# Designing a nanobody against the ribosomal processing cysteine protease Prp

The site on Prp considered here is an exposed sheet of strands, where tyrosines and small side chains lie among glutamates and hydroxyl groups. The chemical problem is to cover the nonpolar patches closely while giving the polar groups partners that make up for the water they lose.

Target sequence: MIEIYETSTSLAVNGHANAGVKGESVPCEAVTAMINMFVMGADHYQNIEYELESGHFYINTKQIVYVCDPILKALKLGLQSVAEAYPEYISYEKA

Starting nanobody: QVQLQESGGGLVQPGGSLRLSCAASGFKFSAFTMGWFRQAPGKEREFVAASPSSGSSTNYADSVKGRFTISTDNAKNTVYLQMNSLNSGDTAVYYCAATLSRRLYYTSTDYYDYWGQGTQVTVSS

In silico complex, binder last:
């Protein structure tokens, strides 16, 4: 299960899809690709501090400069979209 | 809605002990790192202790190491702070806090999103 949490100051993505289960690798790969796109895109404009390791992504979103706001919003919308597409594997909670 | 509620504060003599509790609701407790901060009159809020909800690791301010113990109970969505060998320097309002960060060395209040109302601990003879 991949669990996505959004707070007023942060975004986190935790967990794994089970390796070797057909259909579960696609949701995990989609999430990973969007996180990587965000990190690379935002890094073009600013140094960003984030936590990225197996089964964990975290960023304090207060650090994001104005020019990167659309890039962050694109990440959030994309994550929400895959959570809607794969509700058995991905959850999105905005708290 | 997210709620953190501290309890267990009170008046205690030097050398005494108290156990603080913080009940959490409105978020998935297992996803968060729980922390304790304190604020003495006229001072800034300072880090005391932190642990992920799993209890797998801990970080403590140097001033409380060996005297305070943080622990968690996932079944009750509760974090605890056992405070032993209390002295007058421990007098403060103690706050429970929560963050999605897993880096325990992030001890600034800026990394914590959710805060309780605080519970008073007073150490006096």
């Amino acid at each position: 299960m991949i669990e996505i949490y959004e707070t007023s100051t942060s975004l986190a993505v935790n967990g794994h899809a089970n390796a070797g289960v057909k259909g579960e690798s696609v949701p995990c790969e989609a999430v990973t690709a969007m996180i990587n796109m965000f990190v690379m895109g935002a890094d073009h404009y600013q140094n960003i501090e984030y936590e990225l390791e197996s089964g964990h992504f975290y960023i304090n979103t207060k650090q994001i400069v104005y020019v990167c706001d659309p890039i962050l919003k694109a990440l959030k919308l994309g994550l929400q979209s895959v959570a809607e597409a794969y509700p058995e594997y991905i959850s999105y909670e905005k708290a | 809605q997210v709620q953190l509620q501290e309890s267990g504060g009170g008046l205690v003599q030097p050398g005494g002990s108290l156990r603080l509790s913080c009940a959490a609701s409105g978020f998935k407790f297992s996803a968060f790192t729980m922390g304790w901060f304190r604020q003495a009159p006229g001072k800034e809020r300072e880090f005391v202790a932190a642990s992920p909800s799993s209890g797998s690791s801990t970080n403590y301010a140097d001033s409380v190491k060996g005297r305070f113990t943080i622990s968690t109970d996932n079944a009750k969505n509760t974090v605890y702070l056992q405070m032993n060998s209390l002295n007058s320097g421990d007098t403060a309002v103690y706050y429970c806090a929560a963050t999605l960060s897993r880096r325990l060395y992030y001890t600034s209040t800026d990394y914590y999103d959710y805060w309780g109302q605080g519970t008073q601990v007073t150490v006096s003879s």

Residues are numbered sequentially along each chain, without an antibody numbering scheme. Every structure and outcome below comes from computation, and none from a laboratory measurement.

The starting binder uses two loops. In CDR1, Lys28 and Ala31 meet the target's Glu3 and Tyr5. In CDR3, Leu100 lies against the target's Tyr5, Ala12 and Tyr58, binder residues 101 to 103 run alongside its Glu51, and Asp113 hydrogen-bonds to its Thr7, Thr9 and Ser10. Each variant is built from and compared with the template, meaning the best design so far.

## 1. F27W+Y114W

In the F27W+Y114W variant, predicted recognition of the target is better. The binder's Phe27 has no steady contact, whereas Trp27 reaches the target's Tyr5, Thr7, Glu93 and Ala95. In CDR3, Tyr114 only grazes the target's Thr7 and Ala95, while Trp114 rests against Thr7.

The binder's Lys28 loses contact with Tyr5, and its Asp113 loses the hydrogen bond to Thr7. The broad indole rings probably cover enough surface to compensate, though their shares cannot be separated. Both swaps enter the template.

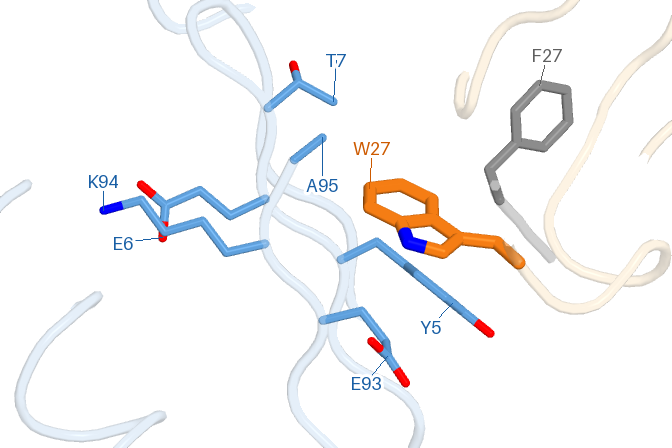
F27W near the target's Tyr5, Thr7, Glu93 and Ala95, with the old side chain in gray, the new one in orange and target residues in blue. Each close-up shows one of several predicted models, with close polar atoms joined by dashes; a bond that most other predictions lack is treated as absent in the text.

## 2. L100M+R103F

If L100M+R103F is applied, binding is predicted to go down. Met100 touches the same target residues as leucine: Tyr5, Ala12 and Tyr58. Phe103 stays against the target's Glu51 but lacks arginine's hydrogen bond to the Tyr50 backbone.

New hydrogen bonds from the binder's Arg102 to His56 and Asp113 to Ser10 do not rescue the variant. The cost may lie in the lost bond or in methionine's greater flexibility. The template is unchanged.

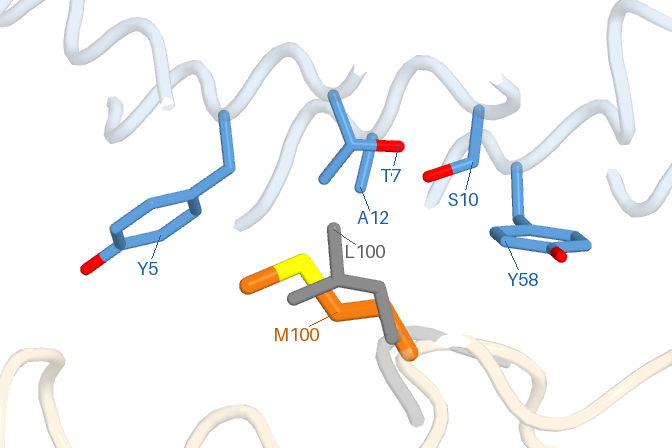
L100M with the target's Tyr5, Ala12 and Tyr58.

## 3. L100M+R102K

Predicted binding strength for L100M+R102K is lower than for the template. Met100 again keeps leucine's partners, and Lys102, like arginine, lies against the target's His56 and makes a backbone hydrogen bond to Glu51.

Elsewhere, the binder's Tyr106, Asp110 and Tyr111 gain contacts with Glu49, Lys62 and Asn60 respectively, but Trp27 leaves Thr7 and Ala31 leaves Tyr5. Methionine is common to both weaker variants, which suggests that branched leucine fits better. Neither swap is kept.

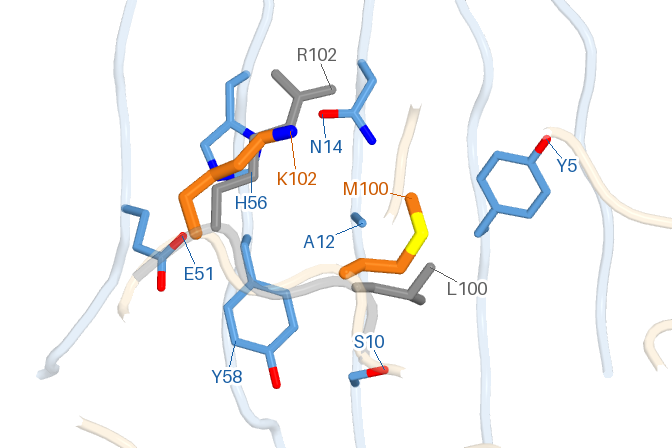
L100M+R102K with the target's Tyr5, Ala12, Glu51, His56 and Tyr58.

## 4. W27F+T99I

After W27F+T99I, the binder is expected to hold the target far more loosely than the template does, and no reliable pose emerges. The swap at 27 removes the indole spanning the target's Tyr5, Thr7, Glu93 and Ala95. The one at 99 replaces a CDR3 threonine that only brushes Tyr58.

The starting design docks with Phe27, so that swap alone is an incomplete explanation. Isoleucine may also disturb the loop. The template stands.

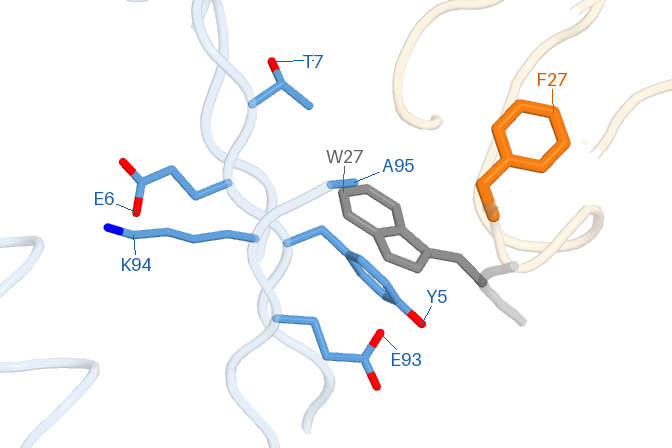
W27F with the target's Tyr5, Thr7, Glu93 and Ala95.

## 5. S101W+Y106G

In the S101W+Y106G variant, modelled recognition is much poorer, with no dependable binding geometry. The template's Ser101 hydrogen-bonds to the target's Glu51 and sits against Tyr58, while its Tyr106 lies at the fringe of Glu49 and Glu51.

Tryptophan removes the serine hydroxyl and may be too large for its place, and glycine could loosen CDR3. Both swaps are dropped.

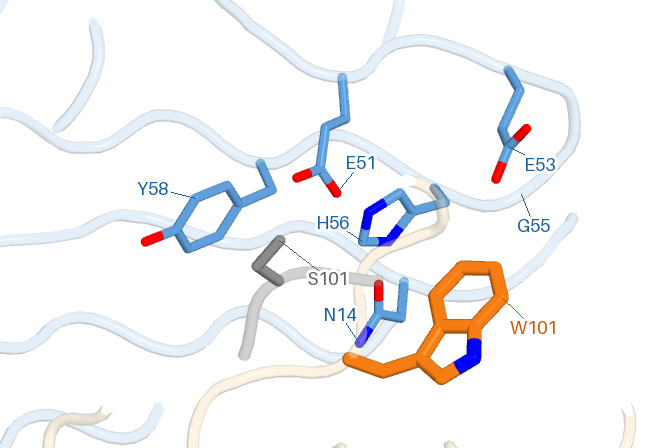
S101W, laid onto the earlier design's pose, with the target's Glu51, His56 and Tyr58.

## 6. K28F+S30R

With K28F+S30R applied, computed binding goes down sharply. The binder's Lys28 lies along the target's Glu3 and forms a salt bridge with it, whereas Phe28 merely skims Tyr5. Arg30, replacing a serine that hardly reaches Glu3, takes over the salt bridge.

The binder's Trp27 also loses Thr7. Supplying the charge from another position apparently does not replace lysine's close fit. The template stays as it is.

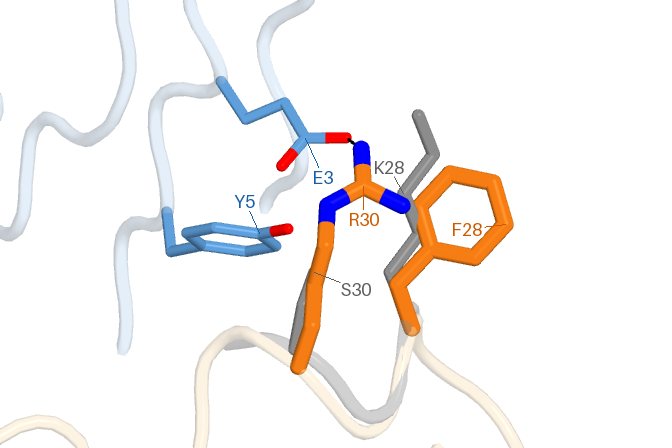
K28F+S30R with the target's Glu3 and Tyr5.

## 7. R103F+W114F

Binding strength for R103F+W114F seems higher in the prediction than for the template. Phe103 gives up the hydrogen bond to the target's Tyr50 backbone, but stays against Glu51 and bonds to it through its own backbone. Phe114 touches both Thr7 and Ala95, where tryptophan reaches only Thr7.

The binder's Asp113 regains its hold on Thr7, and Tyr111 meets Asn60. The smaller ring at 114 may let this end of CDR3 settle closer. Since R103F also appears in the weaker variant 2, its effect seems to depend on the accompanying swap. Both swaps join the template.

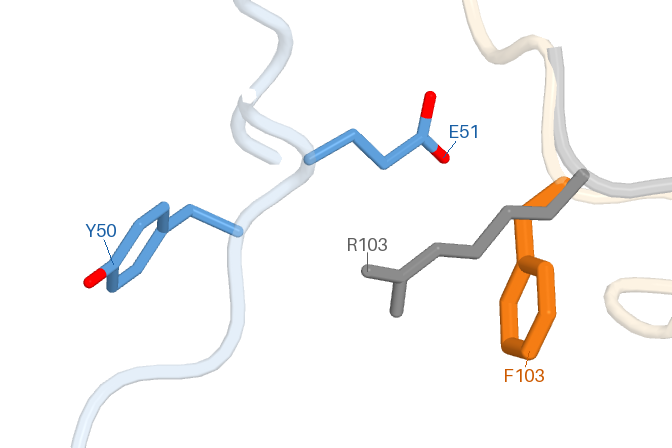
R103F with the target's Tyr50 and Glu51.

## 8. A31Y+Y111R

After A31Y+Y111R, the modelled binder holds on far more loosely than the template. Ala31 sits against the target's Tyr5, but the larger Tyr31 meets Asn14 instead. In CDR3, Tyr111 covers the target's Tyr58 and Asn60, while Arg111 scarcely reaches Asn60.

The binder's Phe32 picks up Tyr5, Arg102 pairs with Glu53 and Phe103 meets His56, but Lys28 no longer lies along Glu3. This looks like a shifted interface whose new contacts fit less well. Neither swap is retained.

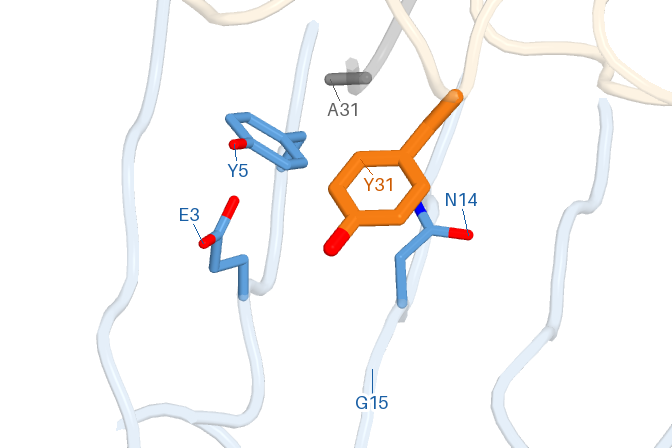
A31Y with the target's Glu3, Tyr5 and Asn14.

## 9. S101Y+D110T

In the S101Y+D110T variant, predicted recognition is far poorer, and the binder has no well-defined placement. Tyrosine displaces the serine that serves the target's Glu51 and Tyr58. Threonine replaces an aspartate with only slight contact to the target's Asn60.

Both large aromatics tried at 101 accompany a loss of pose, which suggests limited room there, although neither is tested alone. The template is unchanged.

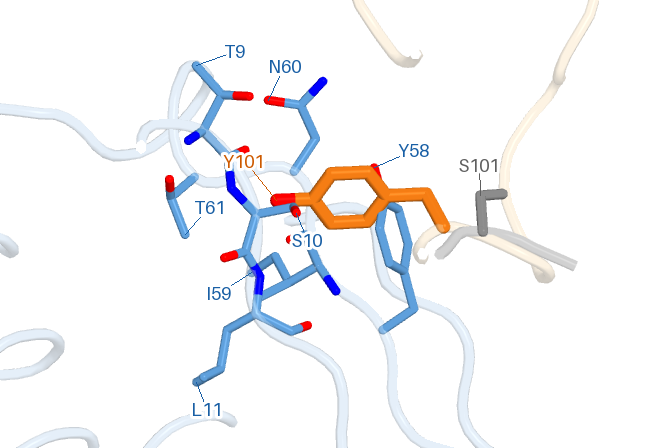
S101Y, laid onto the earlier design's pose, with the target's Ser10, Tyr58 and Asn60.

## 10. R102Y+F103G

If R102Y+F103G is applied, binding is expected to fall steeply. Both positions keep their backbone hydrogen bonds to the target's Glu51, and Tyr102 still touches His56. Gly103, however, has no side chain to lay against Glu51, and the binder's Lys28 loses its close fit to Glu3.

Backbone bonds alone appear insufficient. Losing a positive charge near the target's glutamates, losing the ring and making the loop more flexible could each contribute. Both swaps are discarded.

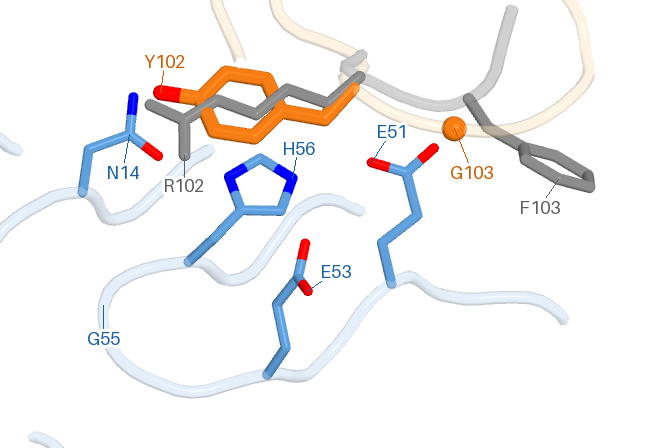
R102Y+F103G with the target's Glu51, Glu53 and His56.

## 11. L100I+D113L

Computed binding strength for L100I+D113L is far below the template's, and no trustworthy complex forms. Leucine at 113 cannot reproduce aspartate's hydrogen bonds to the target's Thr7, Thr9 and Ser10, so it would leave those polar groups without a partner.

Isoleucine at 100 branches nearer the backbone than leucine and may sit poorly among the target's Tyr5, Ala12 and Tyr58. Either change could be responsible, and the template stands.

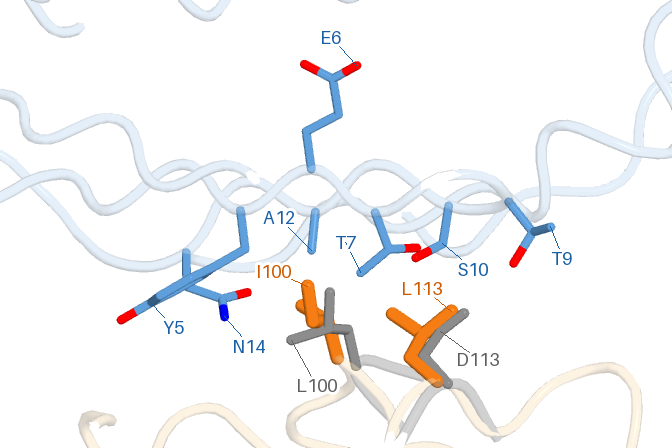
L100I+D113L, laid onto the earlier design's pose, with the target's Tyr5, Thr7, Thr9, Ser10 and Ala12.

## 12. A31H+L100F

After A31H+L100F, the predicted hold is much looser than the template's, with no settled pose. The binder's Ala31 and Leu100 both touch the target's Tyr5, and leucine also reaches Ala12 and Tyr58. Putting rings at both positions plausibly crowds the space around Tyr5. Neither swap is carried forward.

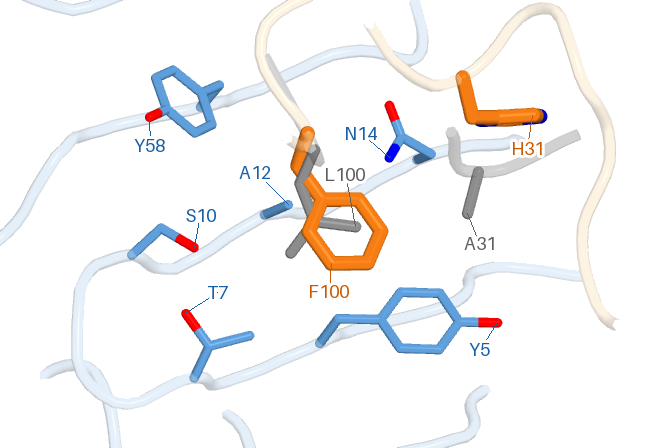
A31H+L100F with the target's Tyr5, Ala12, Asn14 and Tyr58.

## 13. R102P+F114T

In the R102P+F114T variant, computed recognition is much poorer, and the binder's position is uncertain. Arg102 touches the target's His56 and bonds to Glu51 through its backbone. Proline has no amide hydrogen to donate and restricts the loop's shape.

Threonine at 114 also removes the ring covering the target's Thr7 and Ala95, so the damage may come from either site. The template is kept.

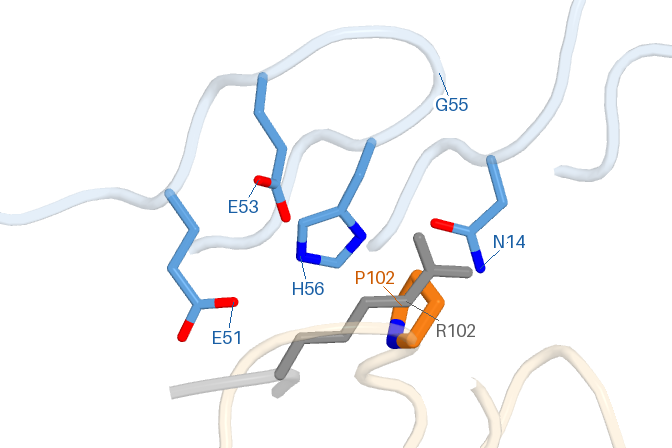
R102P, laid onto the earlier design's pose, with the target's Glu51, Glu53 and His56.

## 14. W27F+L100F

Applying W27F+L100F is predicted to weaken binding greatly, leaving no credible pose. The template's Trp27 spans the target's Tyr5, Thr7, Glu93, Lys94 and Ala95, a reach that phenylalanine probably cannot match. Phe100 may be too bulky for leucine's seat over the target's Ala12.

Each swap has already accompanied a lost pose, but neither is isolated. Both are dropped.

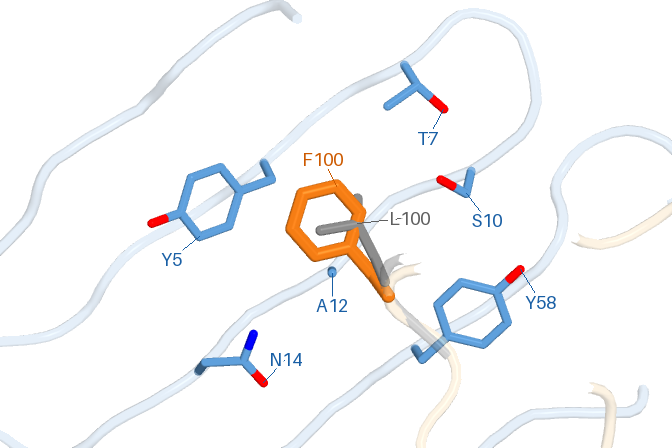
L100F with the target's Tyr5, Ala12 and Tyr58.

## 15. R102K+Y111F

Modelled binding strength for R102K+Y111F is far lower than for the template. Lys102 preserves arginine's contacts with the target's Glu51 and His56 and adds a salt bridge to Glu53. Phe111 keeps the target's Asn60 but loses Tyr58.

That loss points toward position 111, where the hydroxyl may help seat the ring, though these modest contact changes do not explain so large a drop. The template is unchanged.

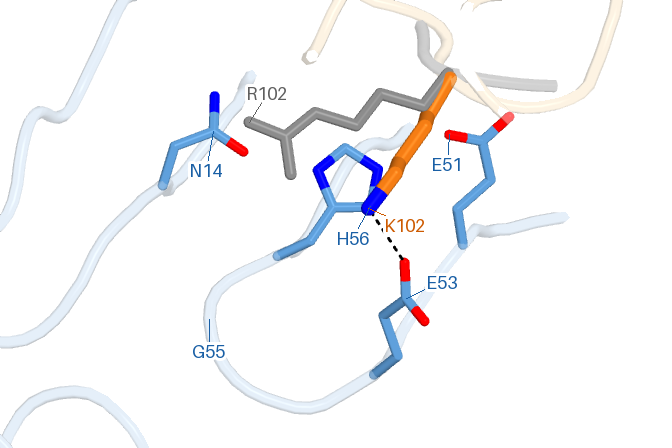
R102K with the target's Glu51, Glu53 and His56.

## 16. R102K+F103H

After R102K+F103H, the binder is predicted to hold the target more tightly than the template does. Lys102 keeps the contact with the target's His56 and the backbone bond to Glu51. His103 stays against Glu51, though without phenylalanine's backbone bond, and the binder's Tyr106 now rests against Glu49 and hydrogen-bonds to it.

A polar ring may suit this acidic edge better. Lys102 also appears in weaker variants 3 and 15, so the gain may come from histidine or from the pairing. Both swaps are kept.

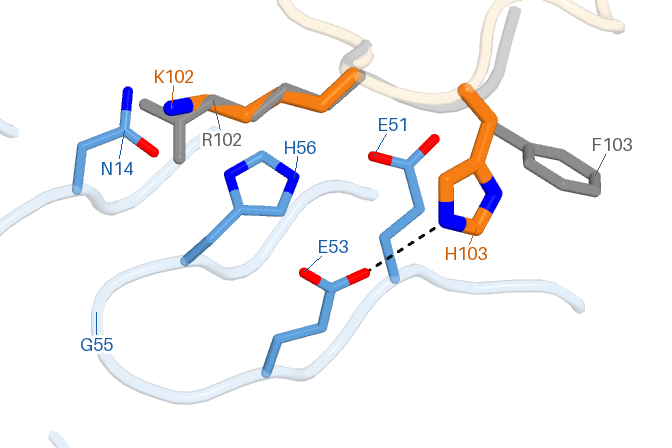
R102K+F103H with the target's Glu51, Glu53 and His56.

## What the predictions favor

Variant 16 is the best design overall. It carries F27W+R102K+R103H+Y114F relative to the start, is predicted to bind far better, and has a confidently modelled interface.

Final sequence: QVQLQESGGGLVQPGGSLRLSCAASGWKFSAFTMGWFRQAPGKEREFVAASPSSGSSTNYADSVKGRFTISTDNAKNTVYLQMNSLNSGDTAVYYCAATLSKHLYYTSTDYYDFWGQGTQVTVSS

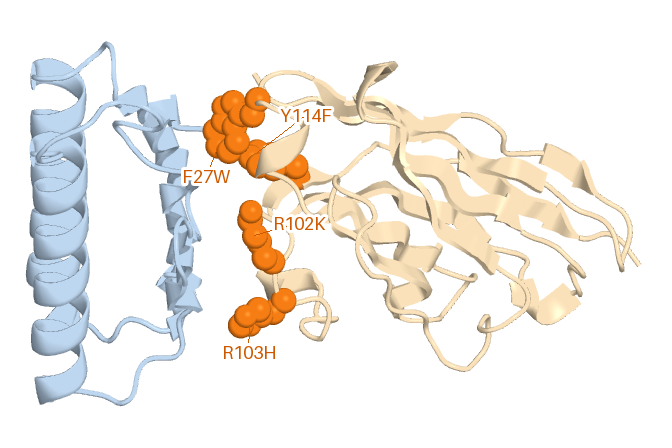
The final complex, with the target in pale blue, the binder in pale orange and side chains that differ from the start as orange spheres.

Because the swaps come in pairs, preferences at single positions are inferences. Around the target's Tyr5, the predictions favor a broad tryptophan at binder position 27, a small alanine at 31 and leucine at 100. Phe114 covers the neighboring Thr7 and Ala95, and Tyr111 covers Tyr58 and Asn60.

The polar parts of the site favor well-placed partners: the binder's Lys28 for Glu3, Asp113 for Thr7, Thr9 and Ser10, and a small Ser101 for Glu51. Along the acidic edge, the favored combination is a basic residue at 102 with its backbone free to bond, a ring such as histidine at 103, and Tyr106 against Glu49. The binder's Asp110 pairs with Lys62 in the final model.

The predictions argue against rings at 31, 100 or 101, glycine or proline at the tested CDR3 positions, and replacing Lys28, Leu100, Tyr111 or Asp113. Even conservative swaps need care, and a new salt bridge is a poor trade for a side chain that already fits closely.